Designing a minibinder against a Sphingomonadaceae polyketide cyclase

The target is a polyketide cyclase from Sphingomonadaceae, possibly a single domain of the protein. Its binding site is mostly loops, with a nonpolar patch, an aspartate-rich loop and an acidic C-terminal tail.

Target sequence: MTKWIFKTKSKGDVEIEWTYDDEAFVRTTGSPPELIGSMTFMHIEGAGHQDDDHFLVTNMYLDGPNGTGAYLKQGIGREIIRCMSLPVTFHADDGNRQDDGGHLTGDGPAFATKMVKEGLAFWEEGEA

Starting binder, 68 residues: MRVKYELDVYIKMGDKWKLVNIIIFYVEAEKDKKEAYRKAKEVKREVIQKYVEQGYKGLVFVELKVLN

Modelled complex:
């Protein structure tokens, strides 16, 4: 699963590309394709010797060309998370930049909350 | 000291993660809460391994919580 087409709610088709560098890129399907945005992850290795790895979202920009917001609320972020091969987590928003450099701004916290509430993602585990 | 923990076990069913088990346990630690937490993570690892052995590789996620 490296590239696939996703039909948005109202903006036609987009191409989603998953790279082996833990990034998803989203582009229009036109000629030439235009970059809509990306979602980036940190691969978190599990606590020990088993297959409990997950992806933490470290950055998310899905605002469309020039940051216009034209592709917001089209289901693209949800589709990326739905298709991931490992569990997906978000940092809970506490108003501070996280130690790993991850930070959600704008509509990101609301999106993360919705994904967790819907059972598609989890909050990143803190130290006990 | 004796610290109480909870493991919430989720299995992916279709596109969504569903809670399927809750495991409550205690950890004895001589020194501090960090030692207790490290031991609790070993229990989490063992639980994940059991689900993987039952065929849930890539389909199980476990959250660890302190209950004190």
């Amino acid at each position: 699963m490296t590239k696939w087409i996703f039909k948005t709610k109202s903006k036609g088709d987009v191409e989603i590309e998953w790279t082996y560098d833990d990034e998803a890129f989203v582009r229009t399907t036109g000629s030439p394709p235009e970059l809509i945005g990306s979602m980036t992850f940190m691969h978190i290795e599990g606590a020990g010797h088993q297959d409990d790895d997950h992806f933490l979202v470290t950055n998310m920009y899905l605002d469309g060309p020039n940051g216009t917001g034209a592709y917001l609320k089209q289901g693209i972020g949800r589709e990326i998370i739905r298709c991931m091969s490992l569990p997906v987590t978000f940092h809970a928003d506490d108003g501070n930049r996280q130690d790993d450099g991850g930070h959600l701004t704008g509509d990101g916290p609301a999106f993360a909350t919705k994904m967790v509430k819907e059972g598609l993602a989890f909050w990143e585990e803190g130290e006990a | 000291m004796r610290v109480k923990y909870e493991l919430d076990v989720y299995i992916k069913m279709g596109d969504k993660w569903k809670l399927v088990n809750i495991i409550i346990f205690y950890v004895e630690a001589e020194k501090d809460k960090k030692e207790a937490y490290r031991k609790a993570k070993e229990v989490k690892r063992e639980v994940i391994q059991k689900y993987v052995e039952q065929g849930y590789k890539g389909l199980v996620f476990v959250e660890l919580k302190v209950l004190n």

At the outset, the binder's strands lay Tyr10, Trp17 and Phe61 on the patch around target Phe122. Its helix reaches target His49 and Asp52 in the acidic loop, and Glu125 to Ala128 in the tail. Every structure and binding effect here is computed, not measured. Each trial mutates the best design so far, called the template, and is compared with it.

Trial 1. Consequence of D15N/Q49Y: weakened predicted binding. In the template, binder Asp15 forms a salt bridge with target Arg82, while binder Gln49 grazes target Gln50. Asparagine lacks the charge for that bridge, a plausible cost, but the variant cannot be placed reliably and the tyrosine may also matter. Neither mutation is kept.

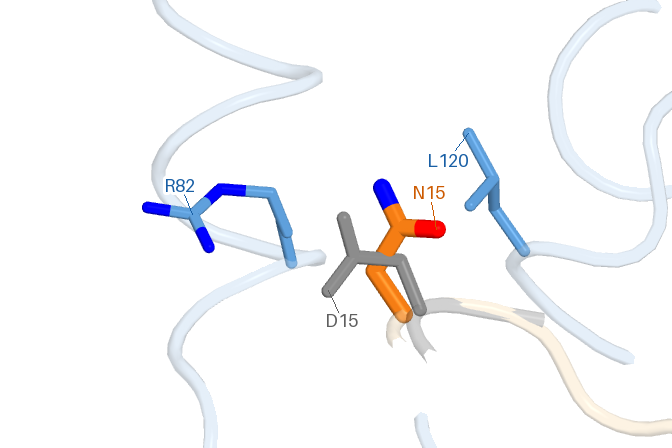
D15N beside target Arg82 and Leu120, with the old side chain in gray, the new one in orange and target residues in blue. Here and below, any dashes link polar atoms that lie close in one sampled model; the description keeps to bonds found in a majority of the models.

Trial 2. It is R45F that comes next: predicted binding improves. Binder Arg45 rests against target His49, which the phenylalanine only brushes, so local contact does not explain the gain. Elsewhere, binder Lys44 switches its salt bridge from target Glu125 to Asp52, and binder Ile48 meets target Asp51. Binder Tyr37 loses its hydrogen bond to target Gly126, and binder Glu63 ends up near target Glu125. R45F enters the template.

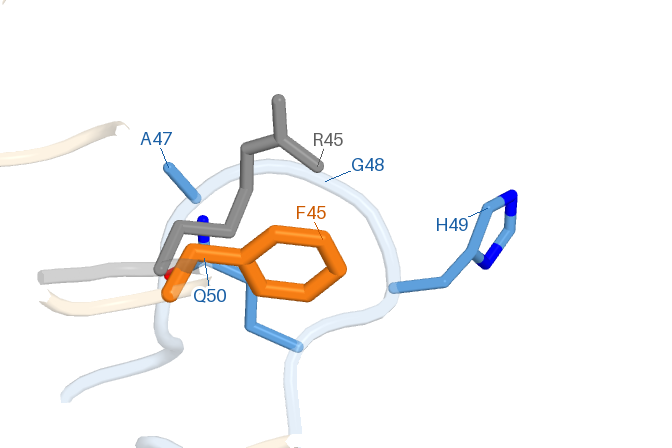
R45F beside target Gly48, His49 and Gln50.

Trial 3. The E63Q/K65E mutations boost predicted affinity. Binder Glu63 holds a negative charge close to target Glu125. Neutral glutamine lies against target Phe122 and hydrogen-bonds to the backbone of target Trp123, while the backbone of binder Leu64 gains a hydrogen bond to target Glu125. Less repulsion and better hydrogen bonding are a likely explanation. Binder position 65 has no lasting contact either way, though its contribution cannot be excluded. Both mutations are kept.

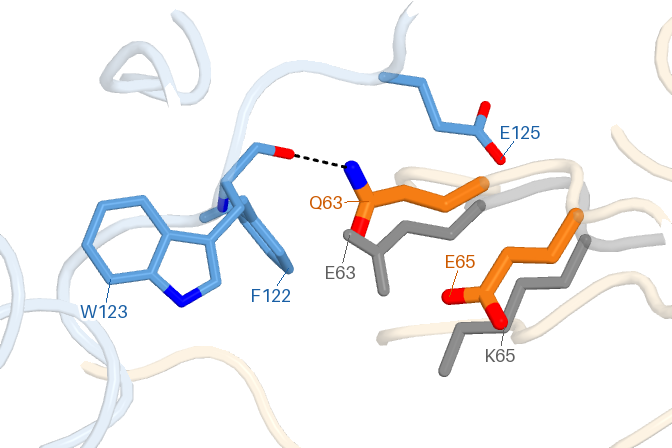
E63Q/K65E with target Phe122, Trp123 and Glu125.

Trial 4. Consequence of K16R/V62E: greatly weakened binding in the prediction. Binder Lys16 leans on target Gly119, and binder Val62 lightly touches target Asp52. No dependable complex emerges for the variant. Arginine conserves charge, whereas glutamate brings a new acid toward the acidic loop, making V62E the likelier, though unproven, cause. The template stands.

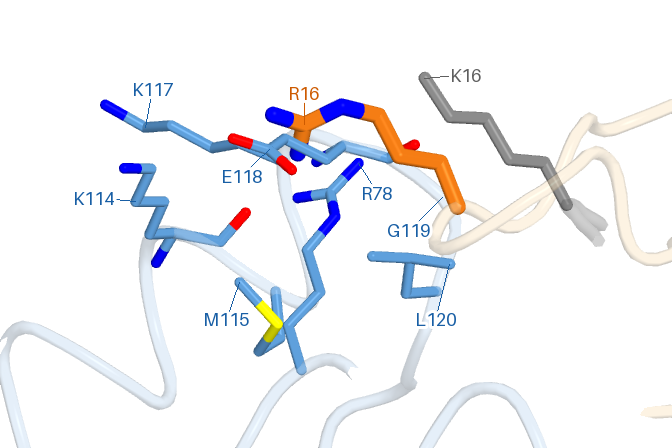
K16R laid onto the template's pose, near target Arg78, Glu118 and Gly119.

Trial 5. For F45R/Q63K, computed binding worsens. Binder Arg45 contacts target Gly48 as well as His49, the phenylalanine's partner. Binder Lys63 stays on target Phe122, but the hydrogen bond to target Trp123 disappears, as does that between binder Leu64 and target Glu125. Adding positive charge near an acidic surface apparently does not make up for these changes, and both mutations are dropped.

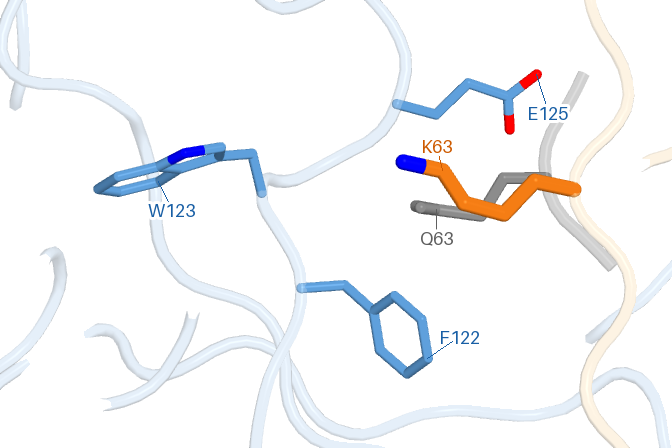
Q63K with target Phe122, Trp123 and Glu125.

Trial 6. The K16E/G58K mutations severely compromise predicted affinity. Binder Lys16 contacts target Gly119, while binder Gly58 sits in a loop without a steady partner. The variant has no trustworthy pose. Glutamate might be repelled by target Glu118, or the binder's loop might need a backbone shape that glycine adopts most easily. The template is unchanged.

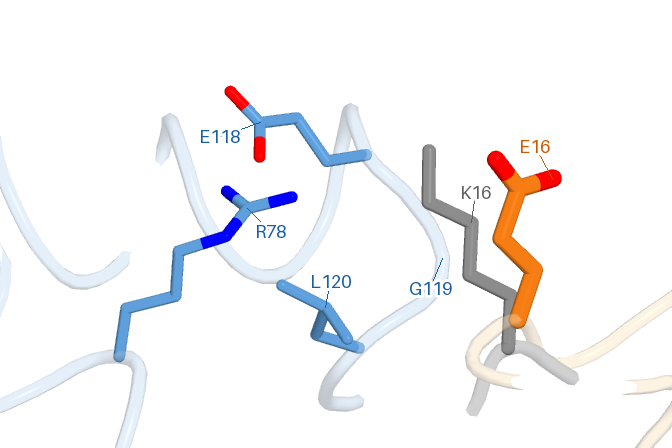
K16E laid onto the template's pose, near target Arg78, Glu118 and Gly119.

Trial 7. Consequence of F61S: weakened modelled binding. On the third strand, binder Phe61 spans target His54, Pro87 and Phe122. Serine keeps the last two but loses the histidine. Binder Gln63 also loses its hydrogen bond to target Trp123, although binder Tyr37 gains one to target Glu125. This single mutation suggests that the large ring fills the patch and steadies the strand, and Phe61 stays.

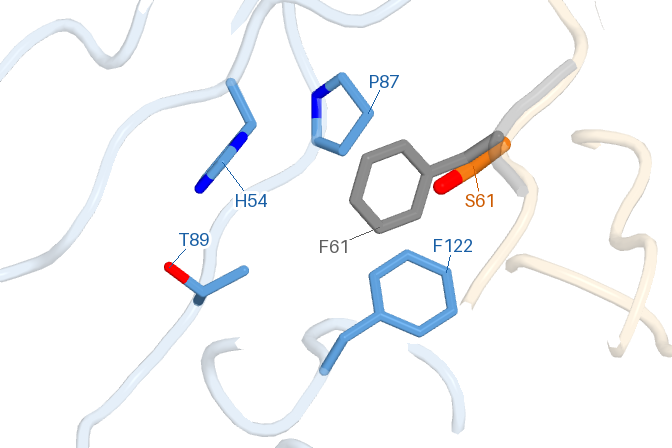
F61S facing target His54, Pro87, Thr89 and Phe122.

Trial 8. It is L64P that is examined here: predicted binding worsens sharply. Binder Leu64 hydrogen-bonds to target Glu125 through its backbone. Proline has no amide hydrogen to donate and fits poorly in a strand, which could explain why no convincing complex is found. It is discarded.

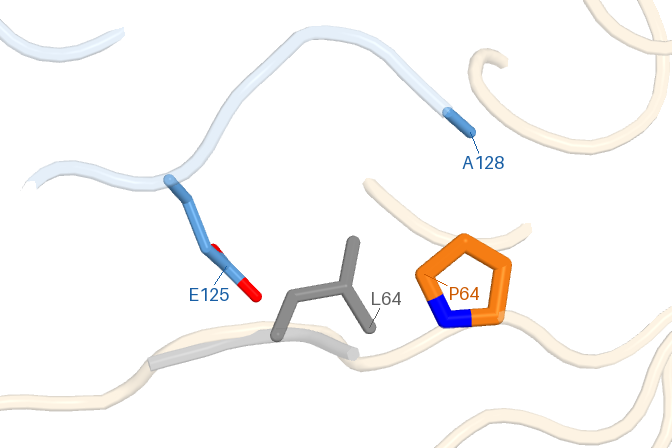
L64P laid onto the template's pose, with target Glu125 and Ala128.

Trial 9. The Y37Q/V62F mutations greatly compromise expected affinity. In the template, binder Tyr37 rests on target Ala128 and binder Val62 just reaches target Asp52. The variant's placement is uncertain, so lost packing at the tail and crowding beside the acidic loop both remain conjectures. Neither mutation is retained.

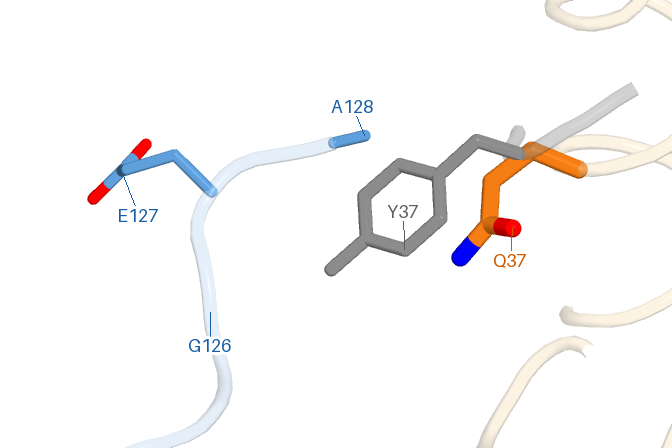
Y37Q beside target Gly126, Glu127 and Ala128.

Trial 10. Consequence of Q63S/L64I: weakened predicted binding. Binder Ile64 preserves the backbone hydrogen bond to target Glu125. Binder Ser63 only skims that glutamate, giving up glutamine's contacts with target Phe122 and Trp123, and binder Phe61 leaves target His54. Serine is probably too short, though isoleucine may share the cost. The template remains.

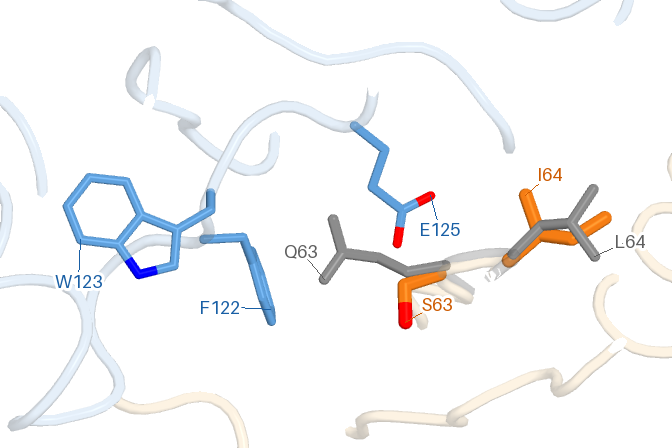
Q63S/L64I with target Phe122, Trp123 and Glu125.

Trial 11. With K33N/Y37R, modelled binding improves. Binder Arg37 keeps tyrosine's contact with target Ala128 and adds a hydrogen bond to the backbone of target Gly126. Binder Asn33 brushes target Ala128, where the lysine had no steady contact, and binder Asp32 now settles against the same alanine. A long, positive hydrogen-bond donor plausibly suits the acidic tail, but the credit belongs to the pair, and both are carried forward.

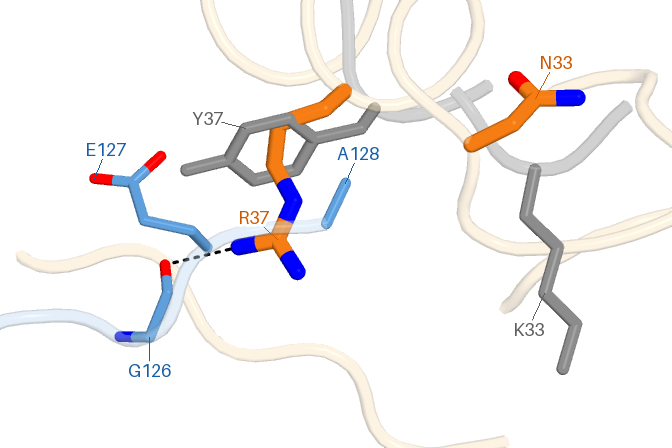
K33N/Y37R beside target Gly126, Glu127 and Ala128.

Trial 12. The K44N/L64Y mutations heavily compromise computed affinity. In the current template, binder Lys44 forms salt bridges with both target Asp52 and Glu125, linking loop and tail. Asparagine has neither the charge nor the reach for this, and tyrosine might disturb the backbone bond from binder position 64 to target Glu125. Without a reliable pose, neither idea can be checked. Both mutations are set aside.

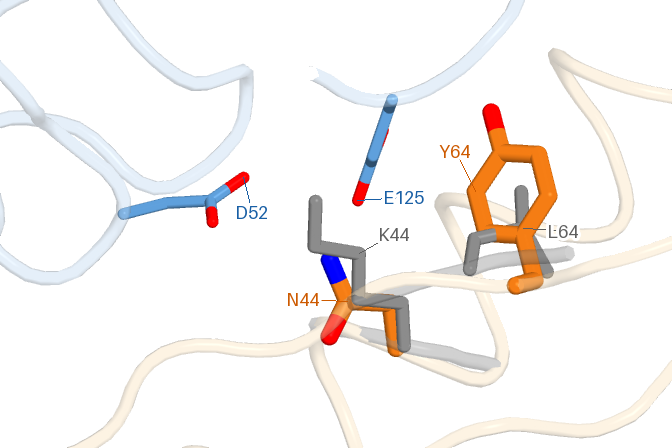
K44N/L64Y laid onto the template's pose, with target Asp52 and Glu125.

Trial 13. Consequence of W17M/F61L: much weaker predicted binding. Binder Trp17 covers target Pro87 and Phe122 and pairs backbone to backbone with target Gly119. Binder Phe61 shares that patch and reaches target His54 and Thr89. Both replacements are hydrophobic, yet no credible binding mode remains, suggesting that the size and flatness of at least one ring matter. The template keeps both rings.

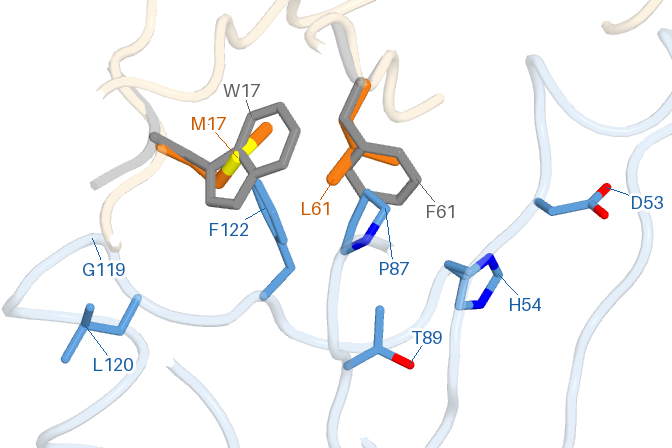
W17M/F61L laid onto the template's pose, with target His54, Pro87, Gly119 and Phe122.

Trial 14. It is K41E/F61M that follows: predicted binding worsens greatly. Binder Met61 holds target Pro87 and Phe122 but loses His54 and Thr89. Binder Asp32 and Arg37 let go of the target's tail, while binder Lys16 gains contact with target Glu118. Binder position 41 has no steady partner before or after, but reversing its charge could repel the acidic tail from a distance. Neither mutation is adopted.

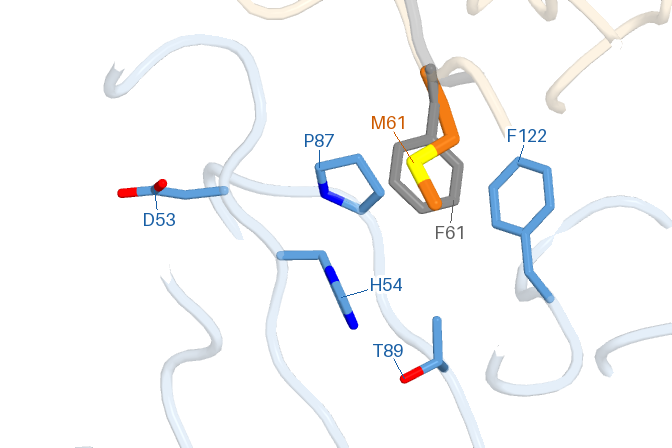
F61M facing target His54, Pro87, Thr89 and Phe122.

Trial 15. The L64R mutation strongly compromises predicted affinity. Unlike proline, arginine could still make the backbone hydrogen bond to target Glu125, yet the variant cannot be positioned with confidence. That contact therefore does not explain the result. Perhaps the leucine side chain helps hold the binder's own strand in place. Binder Leu64 stays.

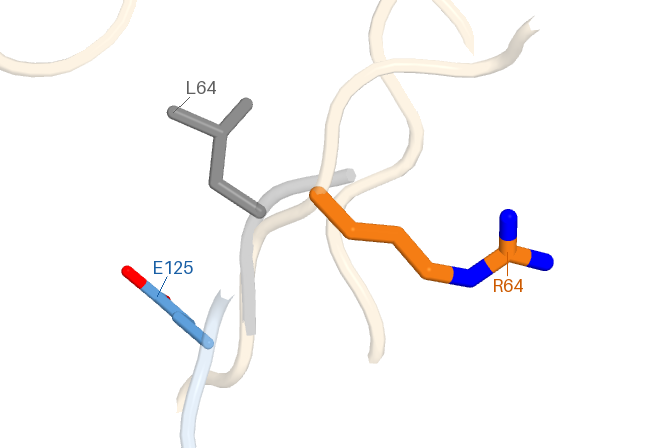
L64R laid onto the template's pose, next to target Glu125.

Trial 16. Consequence of K57D/Q63V: predicted binding is roughly preserved. Binder Asp57 replaces a salt bridge to target Asp51 with a like-charge approach. Binder Val63 loses the hydrogen bond to target Trp123 and only grazes target Phe122. A rearrangement may compensate: the backbone of binder Gly58 bonds to target Asp51 as binder Gln49 releases it, binder Phe61 reaches target Asp52, and binder Ile48 moves from those aspartates to target His49. The template is not replaced.

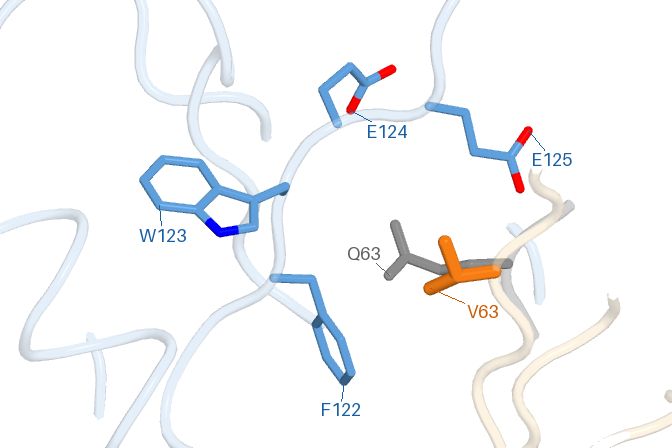
Q63V with target Phe122, Trp123, Glu124 and Glu125.

Trial 17. For Y10F/K57D, computed binding improves. Binder Phe10 sits on target Phe122 as the tyrosine did, and shedding the hydroxyl may suit this nonpolar patch. Binder Asp57 again gives up the salt bridge to target Asp51, and the same rearrangement appears, including the backbone bond from binder Gly58. This recurrence ties the rearrangement to K57D, but neither mutation is tested alone, so the gain cannot be assigned. Both join the template.

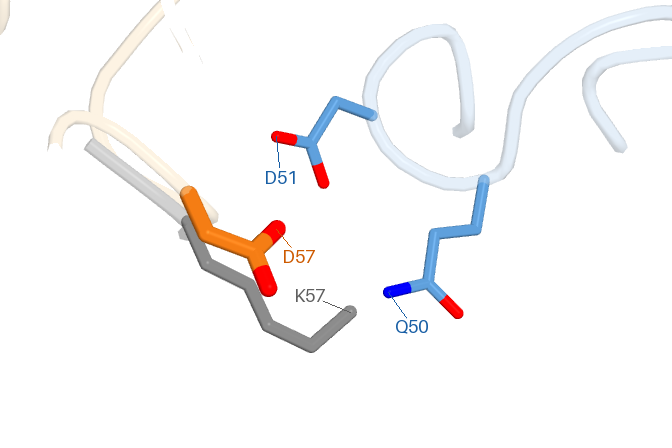
K57D beside target Gln50 and Asp51.

Trial 18. The F45R mutation compromises predicted affinity. Binder Phe45 by now lies across target Gly48, His49 and Asp52, of which arginine keeps only the glycine. Binder Arg37 also loses contact with target Glu127. The ring appears to fit this loop better despite the nearby negative charge, in line with the outcome of trial 2, and it is retained.

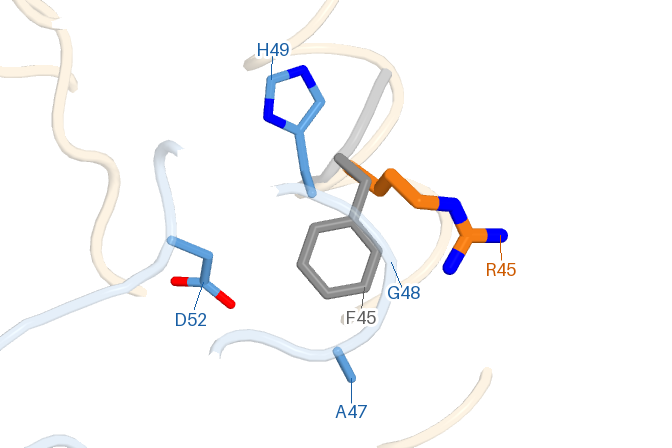
F45R beside target Gly48, His49 and Asp52.

The best design is that of trial 17, carrying Y10F/K33N/Y37R/R45F/K57D/E63Q/K65E. It is predicted to bind far better than the starting design, through a confidently modelled interface.

Final sequence: MRVKYELDVFIKMGDKWKLVNIIIFYVEAEKDNKEARRKAKEVKFEVIQKYVEQGYDGLVFVQLEVLN

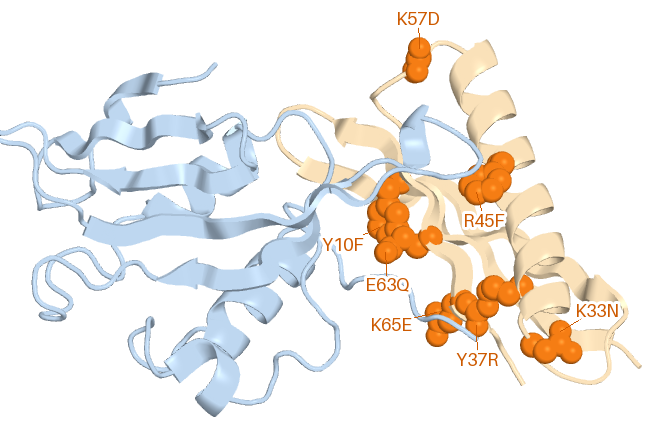
The final complex, with the target in pale blue, the binder in pale orange and side chains that differ from the start as orange spheres.

The predictions favor an aromatic core on the binder: Phe10, Trp17 and Phe61 against target Phe122, with the last two also covering target Pro87, and Phe45 on the loop around target His49. Along the target's tail they favor hydrogen bonds, from binder Gln63 and Arg37 to the target backbone and from the backbone of binder Leu64 to target Glu125. Binder Asp15 and Lys44 supply salt bridges that look worth keeping, although each is changed only alongside another mutation. The bridge from binder Lys57 appears dispensable.

The clearest things to avoid in the binder are serine at 61, proline or arginine at 64, and arginine at 45. Paired mutations also caution against other nonaromatic residues at 17 or 61, new acids at 16, 41 or 62, extra bulk at 62, and a charged or very short side chain at 63. Although the site is acidic, the predictions favor well-fitted rings and well-placed hydrogen bonds over simply adding positive charge.